# A nanobody against nitrogen utilization protein B

The target is nitrogen utilization protein B from Candidatus Pelagibacteraceae.

Target sequence: MKSRTRTKLVQKIYEKTKNPDGVIDFGKDPYIRHIKKVFKGYFEQEEQLNEILSKSLSNEIKQKNLDSLLNIILKTSIYELKFCEKIPFKVVINQYLDVTAQFYGNDQKRLVNGVLDNVAKSINLSN

Starting nanobody, numbered sequentially along the chain: QVQLVESGGGLVQAGDSLRLSCAASGRTDSLFAMGWFRQAPGKERERVASIILRDSSTDYADSVKGRFTISRDNAKRTLYLQMNTLKPEDTAVYYCAALDRDGDRYWGQGTQVTVSS

Backbone model:
């Protein structure tokens, strides 16, 4: 799955968050089943994703102070790391660094990389 | 499709201001975000500023924070970059970019900004 597809997924989650009553059209995509799974799973697991993200941030960074889209990128990527076990962690991390680069600069990319590395290590230790 | 046309580039002195414009046409109702990128000779293209069109949420590269401002007009078909306190290191070709709701990226042809000391 390409970073273009993950960019679209993050954008759709952003749109749904900003307009909960809106209908989301995913269009055509070779990975449409995966996109829909992650989209649905994001909202179903959002409380757990918030908890994982909060624990993965440094003490000086509060989740509520993160930009809204950055928060979504982080939680979407955490969902894929935790629940999409067939995808190698390095692929997920690199793809979401590419998504982050569409919107942000190096500080945000370093934050995303650090958080996702921590989550990946935590998942490996509990297995 | 979306077409993007930049204007407003030129040669200026360090400390000067410039305002870049980007006229968007075509399927502009399909856009999620717009932004400005720049590329200096021999360097990779880098993101300068971005805006999410739904809510006007903005973000800036650290190197331009406090000096550059991204904005758009009331018709929301023209994107601006106000560049204040220009430095020689701001010299680059500046590109308008758009990202549609399918995650596809569109680029303008670029406008040269040259800042002499």

Every structure and outcome here was predicted by computer, and none has been tested by experiment.

## CDR3 beside the target's Phe103

Trial 1 changed the binder's leucine 99 to isoleucine, and predicted affinity rose. Leucine had rested against the target's Thr7 and Phe103, whereas isoleucine kept Phe103 and traded Thr7 for Gln102. The two side chains are equally large, so isoleucine's branch near the backbone probably fitted this surface better. Although CDR2 lost some contacts, this design became the reference, our name for the best so far.

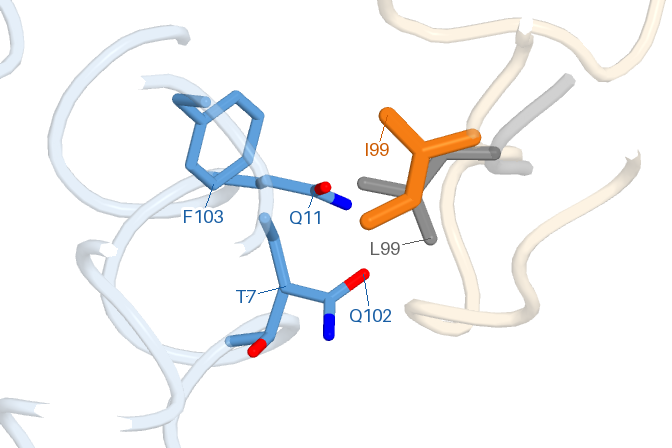
Leucine 99 to isoleucine near the target's Thr7, Gln102 and Phe103, with the old side chain gray, the new one orange and target residues blue. Here and below, any dashes link polar atoms that lie close in one sampled model; the description keeps to bonds found in a majority of the models.

## The loops around the target's Tyr14 and Gln102

Trial 2 combined phenylalanine 32 to histidine with aspartate 55 to tyrosine, and came out far behind in the prediction. The binder's Phe32 had nestled among the target's Gln11, Tyr14 and Phe103, while its Asp55 had hydrogen-bonded to that same tyrosine. The variant could not be placed reliably on the target, so we can't read its contacts or say which mutation did the damage.

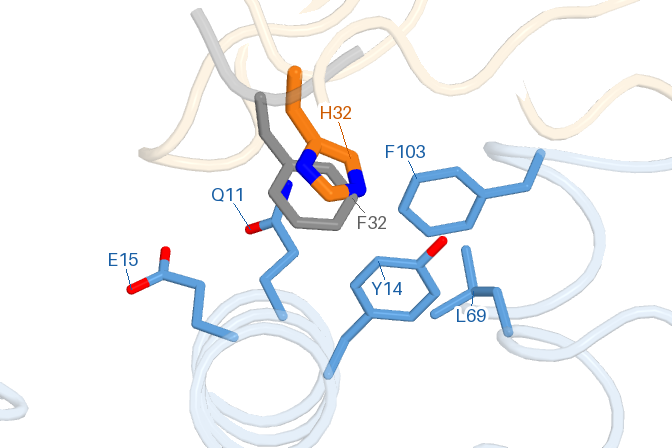
Phenylalanine 32 to histidine, with the target's Gln11, Tyr14, Leu69 and Phe103.

In trial 3, arginine 54 to leucine and arginine 105 to lysine together raised predicted affinity. Arg54 had only grazed the target, but leucine settled against its Glu15 and Lys18. Those residues have carbon-rich stems beneath their charged tips, which can suit a hydrophobic neighbor. The binder's Lys105 kept the hydrogen bond to the backbone of the target's Gln102 and gave up the one to its side chain. The credit can't be divided, and both mutations entered the reference.

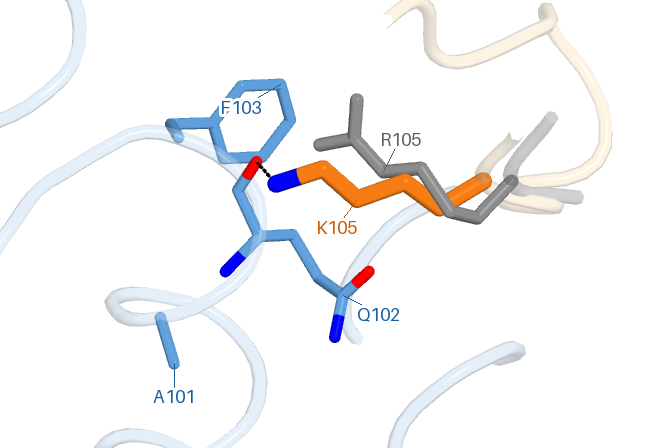
Arginine 105 to lysine beside the target's Ala101, Gln102 and Phe103.

Trial 4 took isoleucine 99 back to leucine, and predicted affinity fell. The side chain returned to the target's Thr7 and let go of Gln102, mirroring the first trial. So the preference held in a new background, and isoleucine stayed.

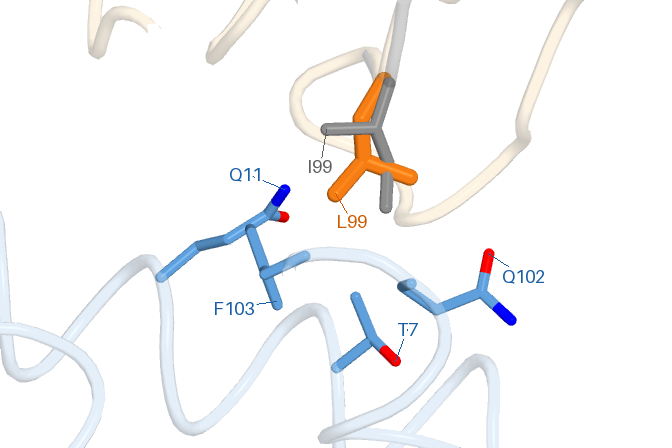
Isoleucine 99 to leucine among the target's Thr7, Gln11, Gln102 and Phe103.

With phenylalanine 32 to proline, trial 5 landed far behind the reference in the prediction. Again no trustworthy placement emerged, and this time a single mutation was responsible. Proline removes the ring that lay against the target's Tyr14 and Phe103, and it also constrains the backbone. Either effect could have unseated CDR1.

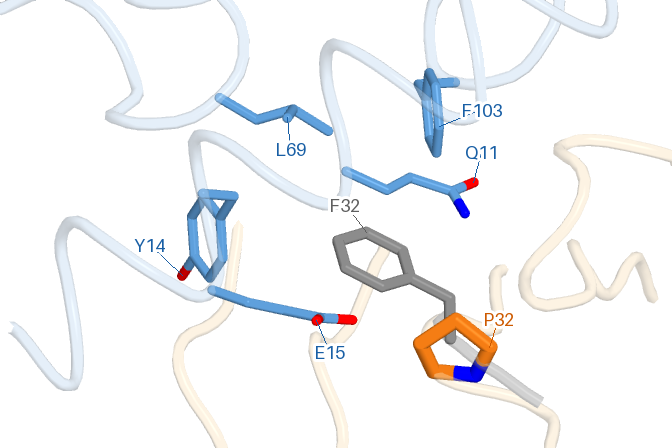
Phenylalanine 32 to proline, laid onto the earlier design's pose, with the target's Gln11, Tyr14 and Phe103.

## CDR3 along the target's N-terminal helix

Trial 6 paired arginine 101 to tryptophan with glycine 103 to alanine, and came out ahead in the prediction. In the reference, both binder residues had only skimmed the helix. Now tryptophan spread across the target's Gln11, Lys12 and Glu15, and alanine's methyl group met Thr7. Elsewhere, the binder's Phe32 reached the target's Leu69. Covering more of the helix plausibly helped, and alanine may also have stiffened the loop. The pair was carried forward in the new reference.

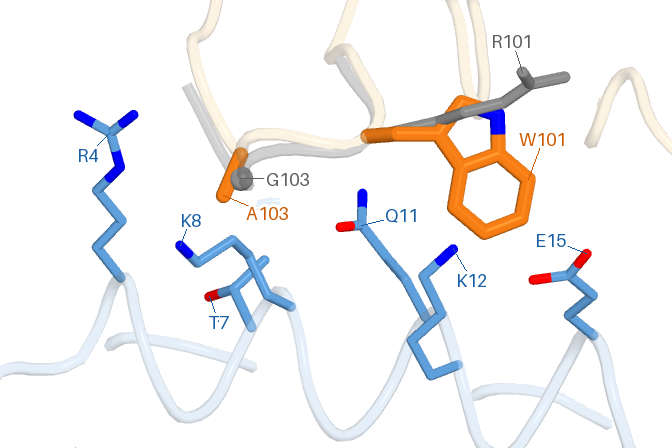
Arginine 101 to tryptophan and glycine 103 to alanine, along the target's Thr7, Gln11, Lys12 and Glu15.

For trial 7, aspartate 102 to glutamate, the prediction hardly moved. The backbone hydrogen bond to the target's Arg4 survived, and the longer side chain added a salt bridge with its Lys8. Why no gain? Perhaps the charges were already well served by water. The reference kept aspartate.

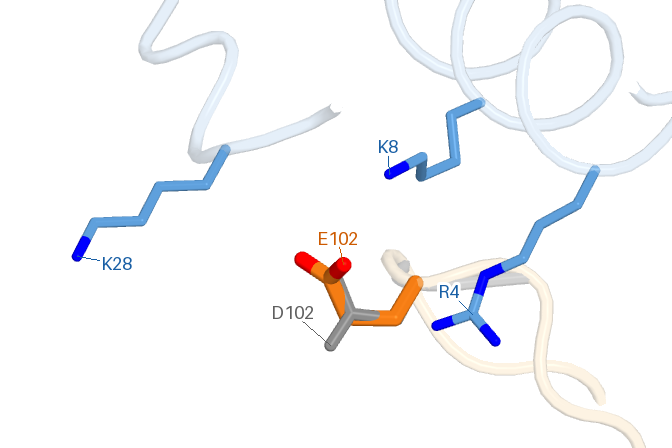
Aspartate 102 to glutamate near the target's Arg4 and Lys8.

Predicted affinity dropped in trial 8, which made alanine 103 to aspartate and aspartate 104 to glutamine. The new Asp103 touched the target's Arg4 and hydrogen-bonded to its Thr7 and Gln102. Meanwhile, the binder's Gln104 lost the salt bridge to Arg4 and found no lasting partner. Crowding a charge into alanine's place may have cost more than the new bonds repaid, though either mutation could be to blame.

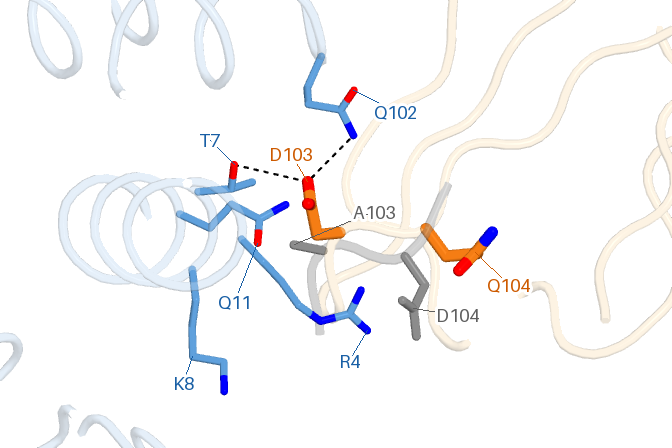
Alanine 103 to aspartate and aspartate 104 to glutamine, with the target's Arg4, Thr7 and Gln102.

## The aromatic patch and its rim

Trial 9 brought phenylalanine 32 to tryptophan and aspartate 59 to phenylalanine, and it came out behind in the prediction. Trp32 had the same target neighbors as before, and Phe59 removed a like-charge pairing with the target's Asp67. New polar contacts appeared too, but the binder's Trp101 slipped off the target's Gln11 and Lys12. The added bulk may have shifted how the loops sat.

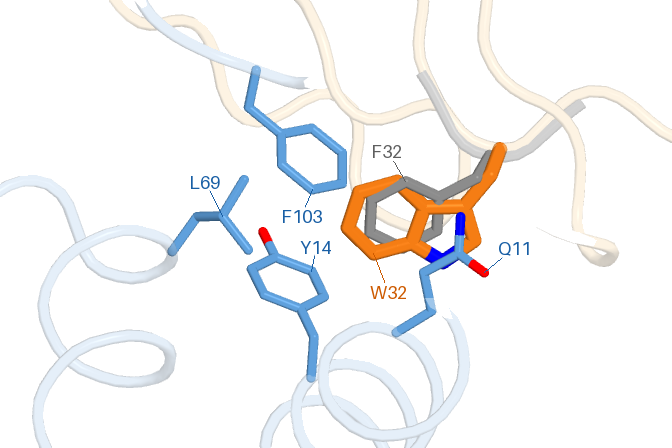
Phenylalanine 32 to tryptophan among the target's Gln11, Tyr14, Leu69 and Phe103.

Isoleucine 99 to tryptophan, in trial 10, sent predicted affinity sharply down. Tryptophan still touched the target's Gln102 and Phe103, and even hydrogen-bonded to the glutamine. But look farther away: the binder's Leu54 left the target's Glu15, its Asp55 lost packing against Tyr14, and its framework contacts rearranged. The large ring seems to have pushed the nanobody into a poorer fit.

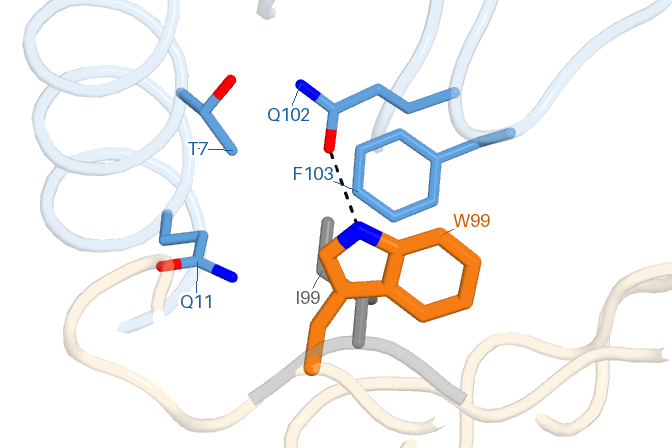
Isoleucine 99 to tryptophan beside the target's Thr7, Gln102 and Phe103.

Trial 11 joined isoleucine 99 to phenylalanine with aspartate 100 to glutamate, and the predicted loss was large. Phe99 held the target's Phe103 but not Gln102, and the binder's Trp101 lost the target's Lys12. Glu100 preserved the backbone hydrogen bond to the target's Gln11. Given the previous trial, the ring is the likelier culprit, but glutamate was never tried alone.

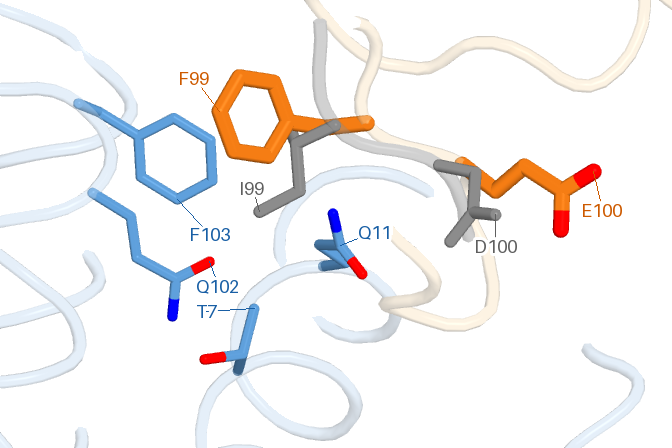
Isoleucine 99 to phenylalanine and aspartate 100 to glutamate, near the target's Gln11, Gln102 and Phe103.

## Polar contacts at the edges

In trial 12, aspartate 59 to serine and aspartate 104 to asparagine left predicted affinity about level. Serine replaced the like-charge pairing at the target's Asp67 with a hydrogen bond, while asparagine gave up the salt bridge to its Arg4. A gain and a loss may have cancelled, or neither mattered much. The reference stood.

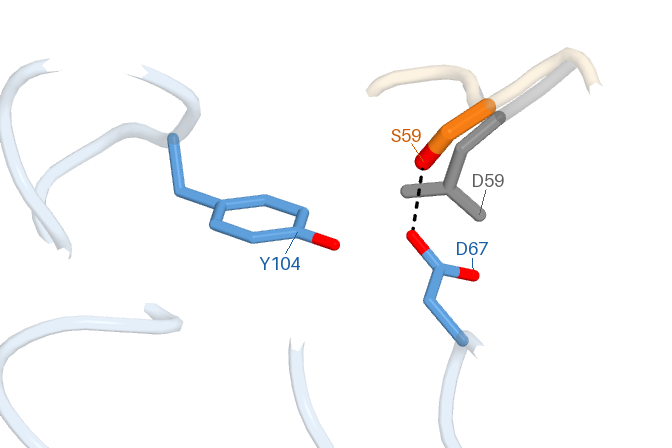
Aspartate 59 to serine, with the target's Asp67 and Tyr104.

Trial 13, lysine 105 to asparagine, finished roughly even in the prediction. Lysine had hydrogen-bonded to the backbone of the target's Gln102, which the shorter asparagine scarcely reached. That bond apparently contributed little, though lysine remained in the reference.

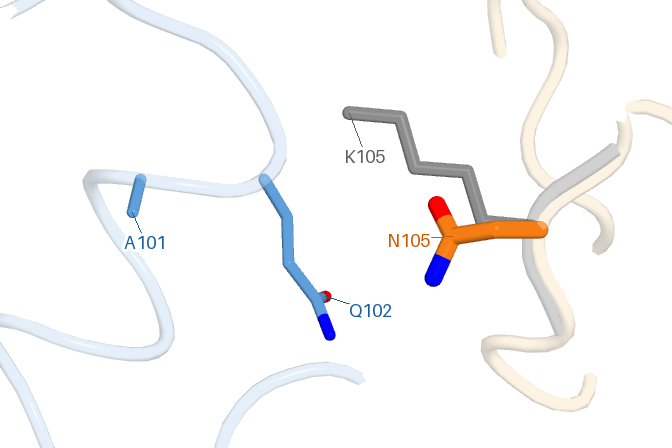
Lysine 105 to asparagine near the target's Ala101 and Gln102.

When trial 14 changed aspartate 104 to tryptophan, predicted affinity fell steeply. The salt bridge to the target's Arg4 disappeared, and tryptophan lay against Gln102 instead, hydrogen-bonding to its backbone. The binder's Glu44, Arg47 and Ile52 lost their respective contacts with the target's Asn106, Tyr104 and Leu69. Since the design with Asn104 had managed without the salt bridge, this wider disturbance is the more plausible cause.

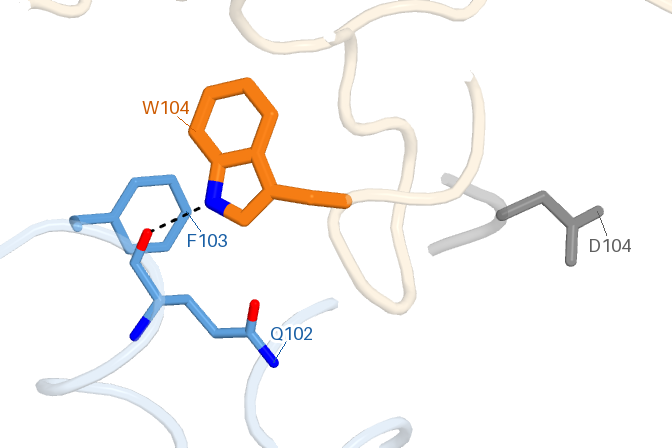
Aspartate 104 to tryptophan, with the old binder laid onto the new pose, beside the target's Gln102 and Phe103.

## CDR2 across from the target's Tyr14 and Lys18

Trial 15 changed leucine 54 to serine and came out far behind in the prediction. Leucine had covered the target's Tyr14, Glu15 and Lys18, but serine merely brushed the tyrosine. The binder's neighboring Asp55 also lost its packing against the target's Tyr14 and Lys18. This suggests that leucine's hydrophobic bulk held that stretch of CDR2 against the helix.

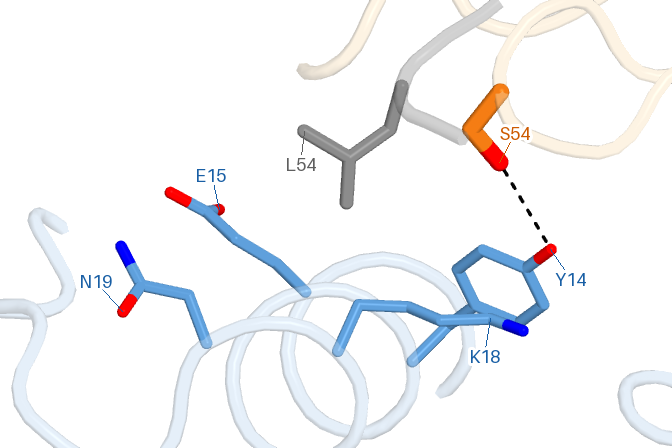
Leucine 54 to serine, facing the target's Tyr14, Glu15 and Lys18.

Leucine 54 to isoleucine and isoleucine 99 to histidine lowered predicted affinity in trial 16. Ile54 met the same target residues as leucine. His99 kept the target's Gln102 and Phe103 and added a hydrogen bond to the glutamine's backbone. The contacts don't explain the loss, although a polar ring at 99 would fit that position's dislike of the other rings tried.

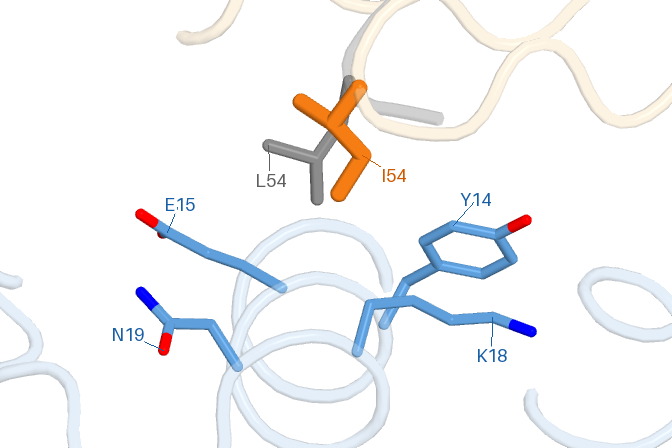
Leucine 54 to isoleucine beside the target's Tyr14, Glu15 and Lys18.

Trial 17, serine 57 to aspartate, made no real difference to predicted affinity. Serine had been almost out of contact, and aspartate placed a negative charge near the target's Asp67. Water may have screened the repulsion at this margin. The reference kept serine.

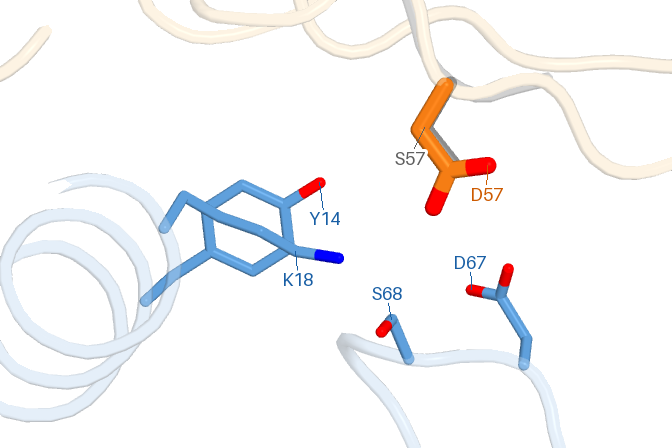
Serine 57 to aspartate near the target's Tyr14, Lys18 and Asp67.

## CDR3 at the target's Arg4

With aspartate 102 to threonine, trial 18 was essentially tied with the reference in the prediction, and was not adopted. The hydrogen bond to the target's Arg4 persisted, as it had with glutamate. That bond used the binder's backbone, which probably explains why the side chain mattered so little.

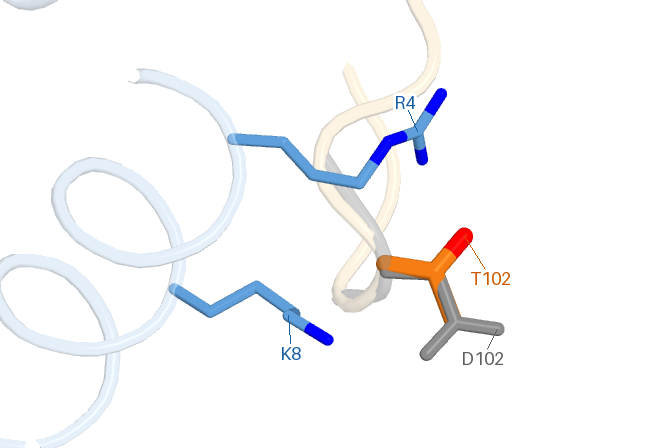
Aspartate 102 to threonine, with the target's Arg4 and Lys8.

## What this target wants

The best design overall came from trial 6, carrying Leu54, Ile99, Trp101, Ala103 and Lys105. It came out far ahead of the starting nanobody in the prediction, with a confidently modelled interface.

Final sequence: QVQLVESGGGLVQAGDSLRLSCAASGRTDSLFAMGWFRQAPGKERERVASIILLDSSTDYADSVKGRFTISRDNAKRTLYLQMNTLKPEDTAVYYCAAIDWDADKYWGQGTQVTVSS

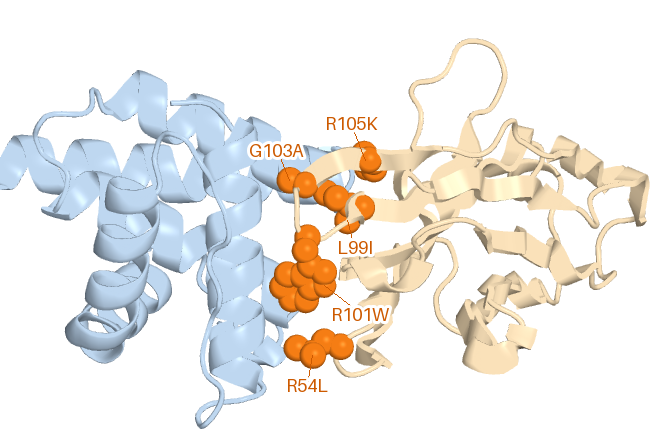
The whole final complex, with the target pale blue, the binder pale orange and side chains that differ from the start as orange spheres.

So what did the predictions favor? At the center, they favored well-fitted hydrophobic side chains: the binder's Phe32 among the target's Tyr14, Leu69 and Phe103, and its Ile99 against the target's Gln102 and Phe103. Every design that replaced either one fell behind.

Along the N-terminal helix, they favored leucine at binder position 54, covering the target's Tyr14, Glu15 and Lys18. They also favored tryptophan at 101 together with a small alanine at 103. Around these, the binder's Asp55 bonded to the target's Tyr14 and Lys18, and the CDR3 backbone held the target's Arg4 and Gln11. Binder positions 57, 102 and 105 tolerated other polar residues, as did 59 and 104 when changed together.

The predictions argued against rings at binder position 99, proline at 32, a small polar residue at 54 and tryptophan at 104. An extra hydrogen bond or salt bridge was no guarantee of a gain. They favored side chains that covered the target closely while leaving the neighboring loops in place.